Side-chain changes in a minibinder against MutT

A tryptophan on a surface loop was the most distinctive residue of this site, with a pair of arginines following it in the chain and an acidic loop nearby. The target was the MutT protein from Actinomycetes, and the binder was a 64-residue miniprotein with three helices.

Target sequence: MSSMIATDRRGNHLVSLETASPEELNAAAAHTRCPLALVVLVDGATGDVLFGLNTWRREYELPGGIVERGESFVEAARRELEEETGIRIDTLDLLGYARFTLTDPNRSELGAVYFAKVVNEHATASDEMLQFVWRRPLSESNFTISILDDAIAEWAARSGEATS

Starting binder sequence: MKSLEQKIKEIIEFYTQLVKEAVAAGDIPQAKDNLAKLIKFLRRVENGEAEAYINREKYKNEHR

Backbone model:
């Protein structure tokens, strides 16, 4: 497991984080299901990333969710972002994808990772995300953060800064 | 394995704590949102709908 990045308390592994063009994502998705789209929003003034408190897992997570039938990855990312946070971003940039090894059942999946830099955005509570925090990924906190999402956020913030 | 009763207690405690924290921070809009969610869940318990709700949420959240 020399390439594993993080493991959560349920035994799910974040195996790798890969920058990718849309074509590269599509090629990877042909071999491994990519049911998930995630959004990393970075505050342009502070460098902090938006996390929302997921009511089911009771931890702060990146906005995102399941790609629906007939929906592109970017459409899913945009829809989930708005549904969960009320934030509307017309253009999200594909950064790449995360590769997971999940439990229950044991399986490999991908997650598309989208990125945008924003200023003065305010998130609004929803059924799925009750509270929000803007914070630097991997910083210490007194609340529970998804270890997988925190690693994704840190990678995305660094990668997005390098290309902007 | 947690009983249904235990799962219900944990959810109530979770929302209750979020309400308390928002009040302590003086964030009244957040406190109102958290309280609304707690009340919605309590109504599901009262109506005998908590188990169906918990099972549906488990199904929806089986990916990461």
């Amino acid at each position: 497991m020399s390439s594993m990045i993080a493991t959560d308390r349920r035994g799910n592994h974040l195996v790798s984080l890969e920058t990718a063009s849309p074509e590269e994502l599509n090629a990877a998705a042909a071999h491994t299901r990519c049911p998930l789209a995630l959004v990393v929003l970075v505050d342009g003034a502070t460098g902090d990333v938006l996390f929302g408190l997921n009511t089911w897992r009771r931890e702060y997570e990146l906005p995102g969710g399941i790609v629906e039938r007939g929906e592109s990855f970017v459409e899913a990312a945009r829809r989930e972002l708005e549904e969960e946070t009320g934030i509307r971003i017309d253009t999200l940039d594909l950064l790449g994808y995360a590769r997971f090894t999940l439990t229950d059942p044991n399986r490999s999946e991908l997650g598309a990772v989208y990125f945008a830099k924003v200023v003065n955005e305010h998130a609004t509570a929803s059924d799925e995300m009750l509270q929000f925090v803007w914070r630097r990924p991997l910083s210490e906190s007194n609340f529970t953060i998804s270890i997988l999402d925190d690693a994704i956020a840190e990678w995305a913030a660094r990668s997005g800064e390098a290309t902007s | 394995m947690k009983s249904l009763e235990q799962k219900i207690k944990e959810i109530i405690e979770f929302y209750t704590q979020l309400v308390k924290e928002a009040v302590a921070a003086g964030d009244i809009p957040q406190a109102k949102d958290n309280l609304a969610k707690l009340i919605k869940f309590l109504r599901r318990v009262e109506n005998g709908e908590a188990e169906a709700y918990i099972n549906r949420e488990k199904y929806k959240n089986e990916h990461r």

Every gain, loss or lack of change described here was estimated by computation, as was every structure, and none was measured.

1. We begin at the binder's tail, with R to K at position 64. The arginine formed salt bridges with target E61 and D149 and a hydrogen bond to the backbone of target L62. The mutation was predicted to be harmful. The mutant could not be placed reliably, but since lysine kept the charge, arginine's reach and forked tip probably mattered.

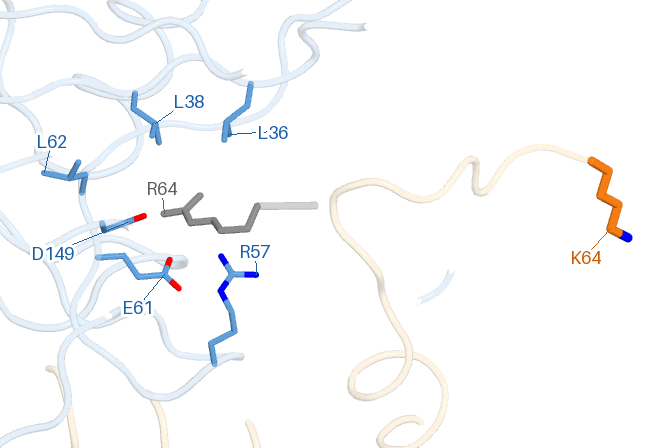
R to K at position 64, overlaid on the earlier pose, with the old side chain gray, the new one orange, and target E61, L62 and D149 blue. Here and below, any dashes link polar atoms that lie close in one sampled model; the description keeps to bonds found in a majority of the models.

2. In the binder's third helix, K to A at position 60 replaced a lysine that paired with target E128. The prediction was a harmful change. No dependable pose emerged, though alanine's inability to form that salt bridge was a likely cause.

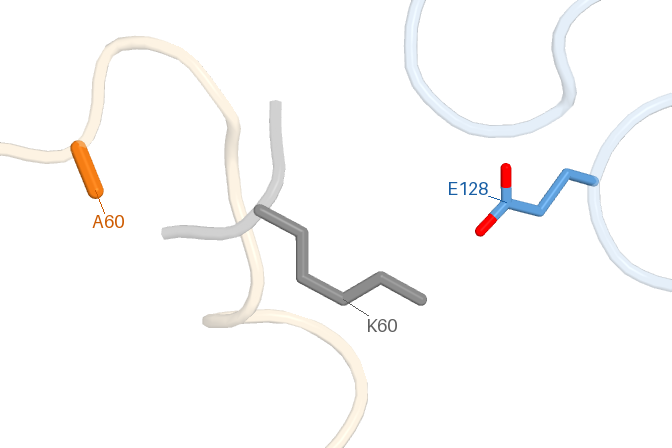
K to A at position 60, overlaid on the earlier pose beside target E128.

3. The next mutant combined S to T at position 3, which had no lasting target contact, with I to F at position 54, which rested against target W56. The pair was predicted to be harmless but no better, so the starting design stayed. The new ring only grazed W56, suggesting that its extra bulk found little use.

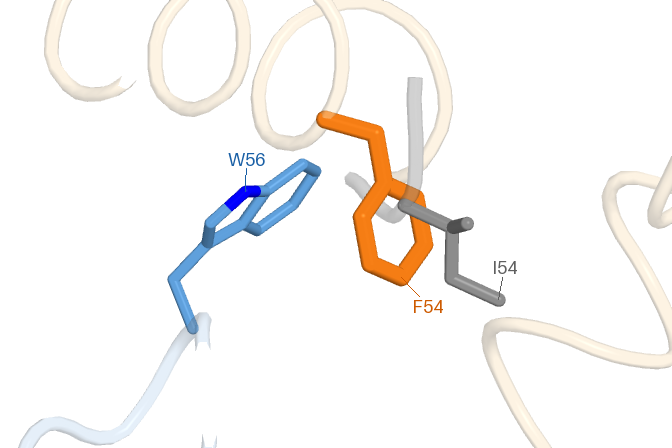
I to F at position 54, beside target W56.

4. In the first helix, I to Q at position 11 changed a residue that just brushed target R58. This was predicted to be helpful, and the mutant became the best design so far. Glutamine hydrogen-bonded to target R58 and the backbone of target T55, apparently satisfying polar groups as isoleucine could not.

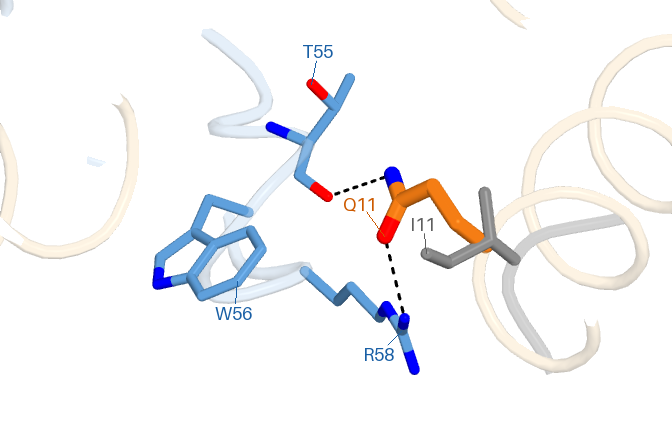
I to Q at position 11, with target T55, W56 and R58.

5. Now consider E to L at position 57, in the third helix. The glutamate lay against target W56, close to the like charge of target E128. Predicted to be helpful, the mutation was carried forward. Leucine kept the tryptophan contact, and binder R44 gained a salt bridge with target D127. A nonpolar side chain probably suited the ring while relieving the repulsion.

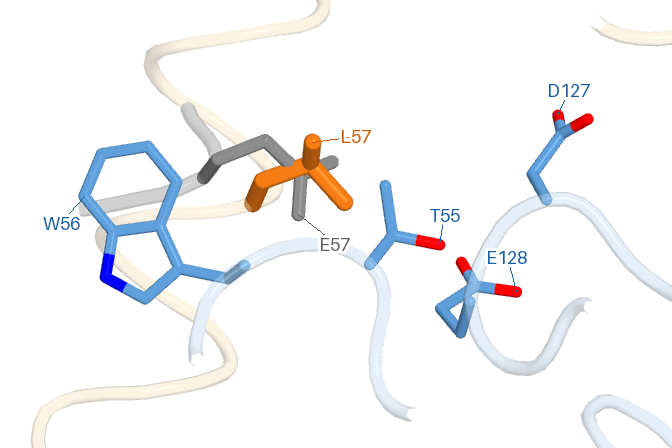
E to L at position 57, with target W56, D127 and E128.

6. Back at the tail came R to Q at position 64. Besides making its polar contacts, the arginine now nestled against target L36, L38 and F100. The change was predicted to be very harmful. Glutamine made only glancing contact with target R107, and binder L57 left target W56. As with lysine, the likely loss was arginine's particular combination of shape and charge.

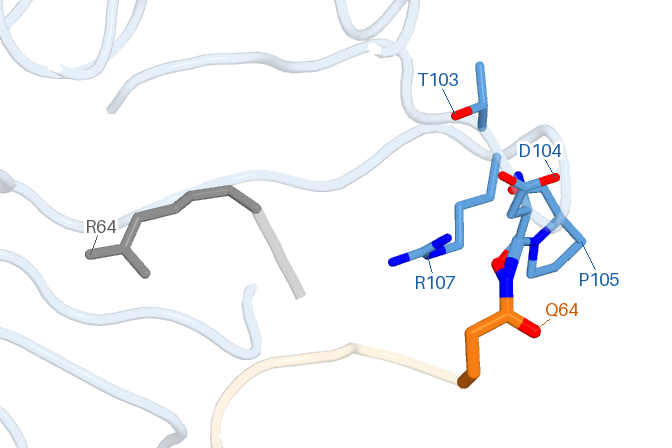
R to Q at position 64, with the old binder overlaid on the new pose near target T103, D104, P105 and R107.

7. With Y to F at position 53, a third-helix residue that skimmed target T55 and D127 lost its hydroxyl. The effect was predicted to be helpful, giving a new best design so far. Phenylalanine settled against target D127, and binder L57 reached target T55. Removing the hydroxyl may have allowed a closer fit.

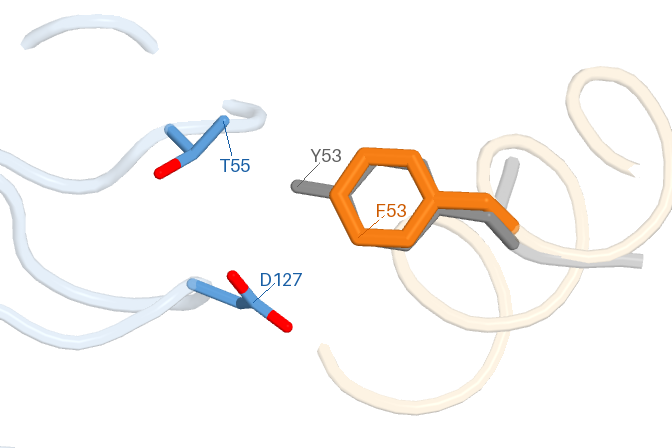
Y to F at position 53, with target T55 and D127.

8. In the first helix, F to H at position 14 altered a ring seated against target L53, R58 and L130. It was predicted to be very harmful. There was no trustworthy pose to inspect, but a smaller, polar ring was presumably a poor partner for those leucines.

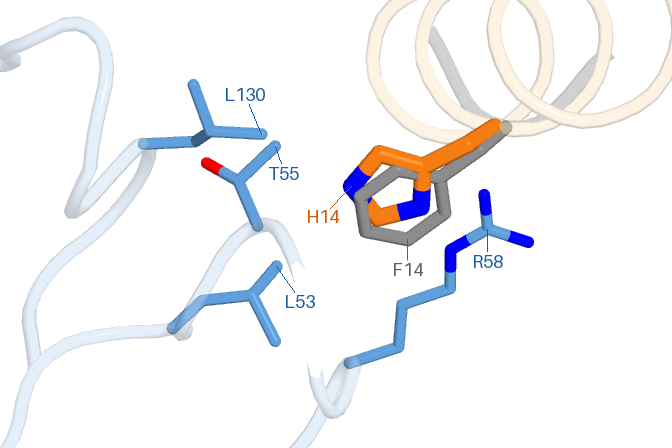
F to H at position 14, overlaid on the earlier pose among target L53, R58 and L130.

9. Next, L to I at position 57 reshaped the side chain touching target T55 and W56. The swap was predicted to be harmful. Isoleucine contacted target W56 and E128 but missed T55, perhaps because branching nearer the backbone redirected its bulk.

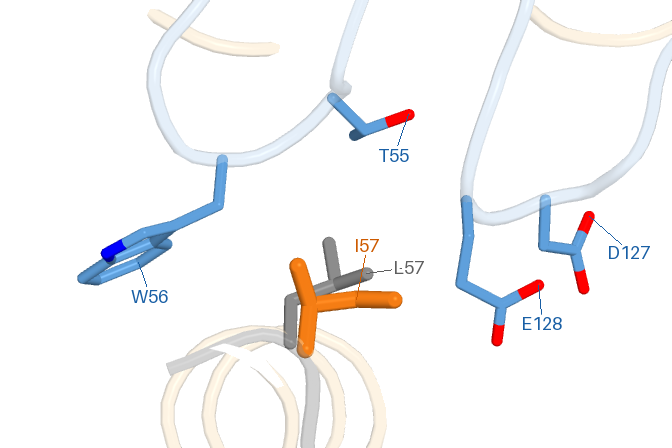
L to I at position 57, with target T55, W56 and E128.

10. The same leucine, lying on target T55 and W56, was changed again by L to W at position 57. Here the predicted effect was very harmful. Tryptophan also traded target T55 for E128, and binder K58 lost contact with target W56. The large ring probably fitted poorly in a space that suited leucine.

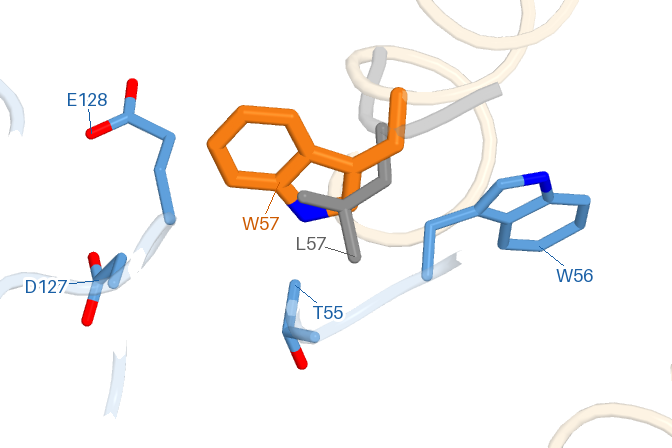
L to W at position 57, with target T55, W56 and E128.

11. In the tail, H to N at position 63 replaced a ring that touched target P35 and I66 and hydrogen-bonded to target E109. This was predicted to be harmful. Asparagine scarcely reached target I66 and R107, and the backbone of binder E62 lost its hydrogen bond to R107. Polarity alone seemed unable to replace the ring.

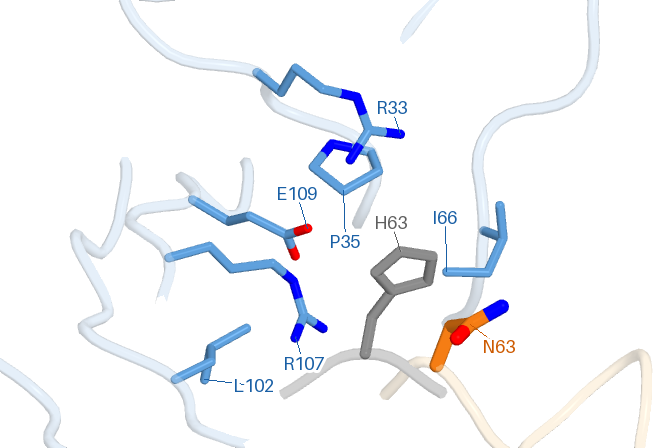
H to N at position 63, with target P35, I66, R107 and E109.

12. Two first-helix mutations came together, K to L at position 7 and Y to L at position 15. The lysine had no consistent partner, while the tyrosine leaned on target L130. The combination was predicted to be helpful, and both were kept. Binder L7 made no steady contact and binder L15 only grazed L130, so their own contacts did not explain the gain. Elsewhere, binder Q11 gained a hydrogen bond to target T55, and binder R64 packed against target D149.

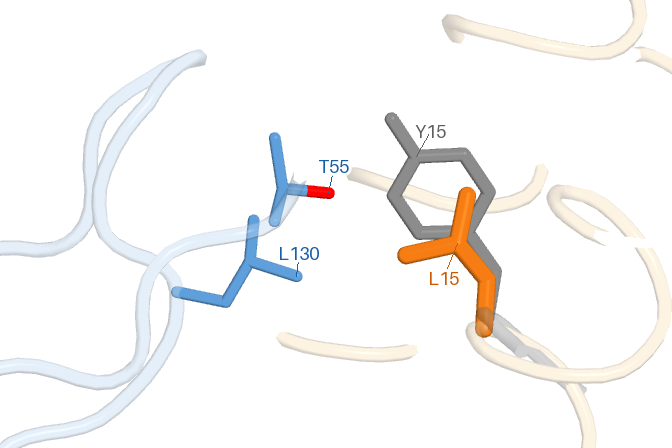
Y to L at position 15, with target T55 and L130.

13. Another pair joined R to N at position 44, in the second helix, with H to M at position 63. The arginine formed a salt bridge with target D127, and the histidine met target P35, I66 and E109. Together the mutations were predicted to be harmful. Asparagine found no stable partner, and methionine retained only I66. Either loss could have been responsible.

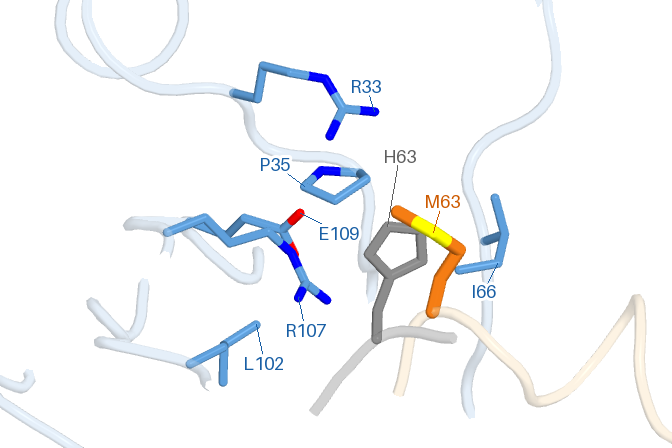
H to M at position 63, with target P35, I66 and E109.

14. At the end of the third helix, N to S at position 61 shortened a residue that hydrogen-bonded to target N54 and R57 and lay against target W56. The mutation was predicted to be harmful. Serine preserved the packing and a backbone hydrogen bond to target R57, but lost the side-chain bonds, probably for lack of reach.

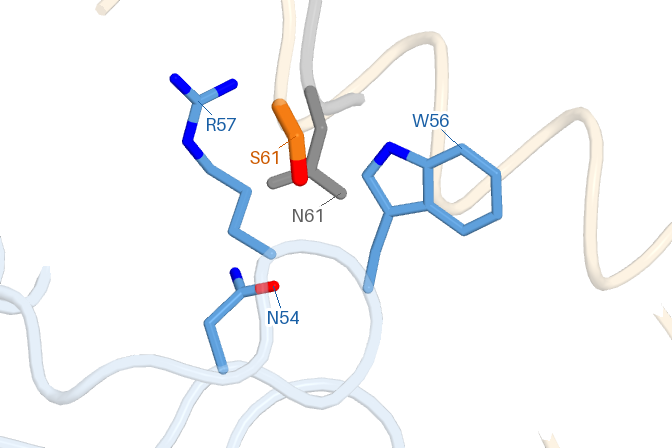
N to S at position 61, with target N54, W56 and R57.

15. Then K to R at position 37, in the second helix, accompanied N to S at position 61. The lysine lay along target A125, S126 and L130, while the asparagine bonded to target N54 and R57. A harmful effect was predicted. Arginine added a salt bridge to target D127 and a hydrogen bond to the A125 backbone, but binder F14 and L18 lost contact with target L130. Serine reached target N54 this time, yet still lacked the side-chain bond to R57, possibly a weakness of both serine mutants.

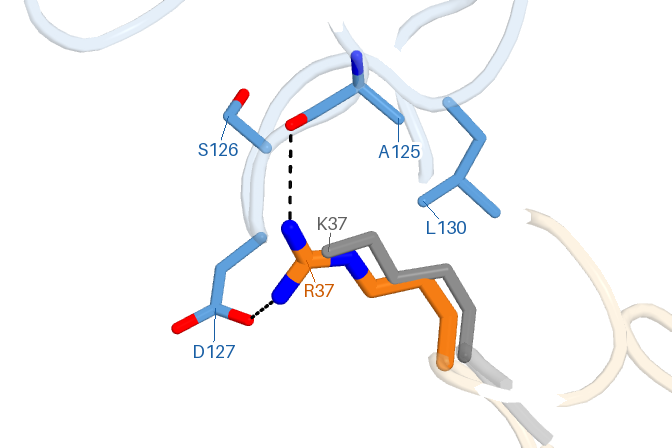
K to R at position 37, with target A125, S126, D127 and L130.

16. In the first helix, E to R at position 10 came with F to M at position 14. The glutamate paired with target R58, and the phenylalanine touched target L53, R58 and L130. This combination was predicted to be very harmful. Arginine bonded to the backbone of target W56, methionine met target T55 and R58 but neither leucine, and binder Q11 lost its hydrogen bonds. The charge reversal, the missing ring or both may have been to blame.

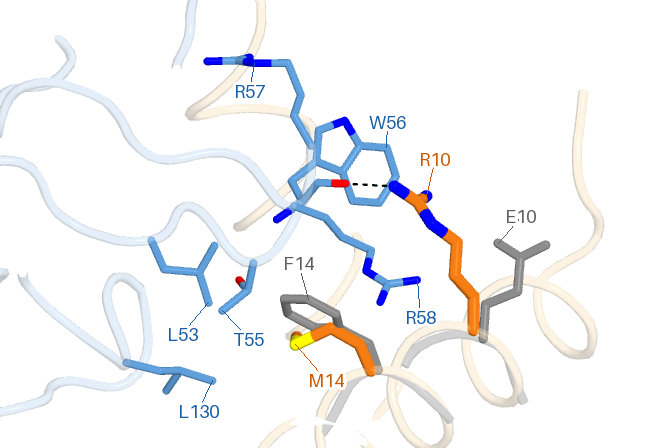
E to R at position 10 and F to M at position 14, with target L53, W56, R58 and L130.

17. In the third helix, R to K at position 56 exchanged a residue salt-bridged to target E128. It was predicted to be harmless, without improving on the best design so far, and was not kept. Lysine hardly touched E128, suggesting that this bridge contributed little.

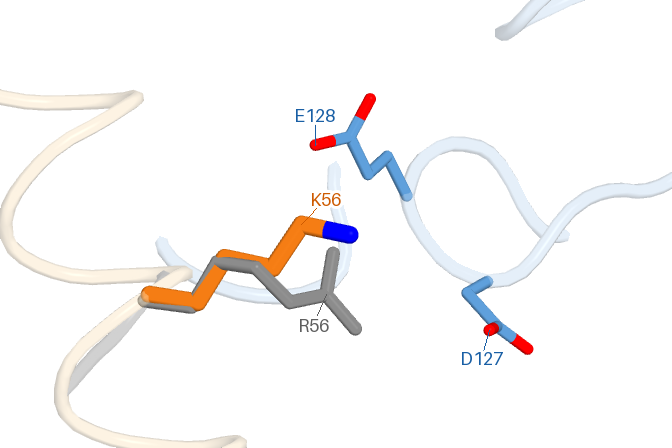
R to K at position 56, with target D127 and E128.

The best design overall was mutant 12, predicted to be far better than the start. It carried K to L at position 7, I to Q at position 11, Y to L at position 15, Y to F at position 53 and E to L at position 57.

Final binder sequence: MKSLEQLIKEQIEFLTQLVKEAVAAGDIPQAKDNLAKLIKFLRRVENGEAEAFINRLKYKNEHR

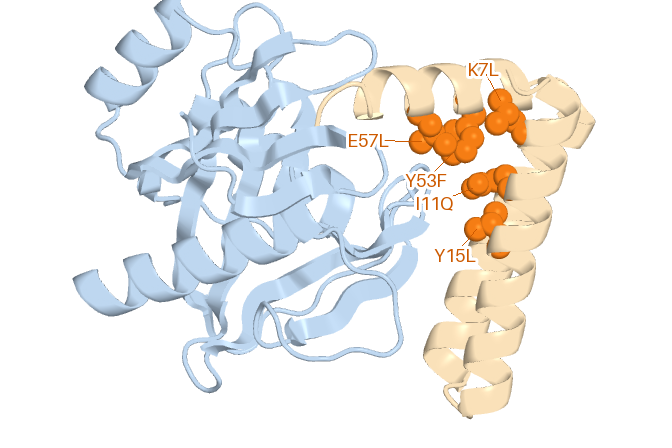
The whole final complex, with the target pale blue, the binder pale orange and side chains that differ from the start as orange spheres.

So what did this target want from a binder? At the tail, the predictions favored arginine at position 64, reaching target E61 and D149, and histidine at 63, combining ring packing with a hydrogen bond to target E109. In the third helix, they favored asparagine at 61 for its hydrogen bonds, lysine at 60 facing the target's acidic residues, leucine at 57 against target T55 and W56, and phenylalanine at 53. In the first helix, they favored phenylalanine at 14 against the target's leucines and glutamine at 11 beside target T55 and R58. The binder's leucines at 7 and 15 were supported only as a pair.

The predictions argued against shorter side chains at binder positions 60, 61, 63 and 64, a polar ring at 14, and an acidic, beta-branched or very large residue at 57. Keeping the charge was not always enough: lysine could stand in for arginine at position 56, but not at 64.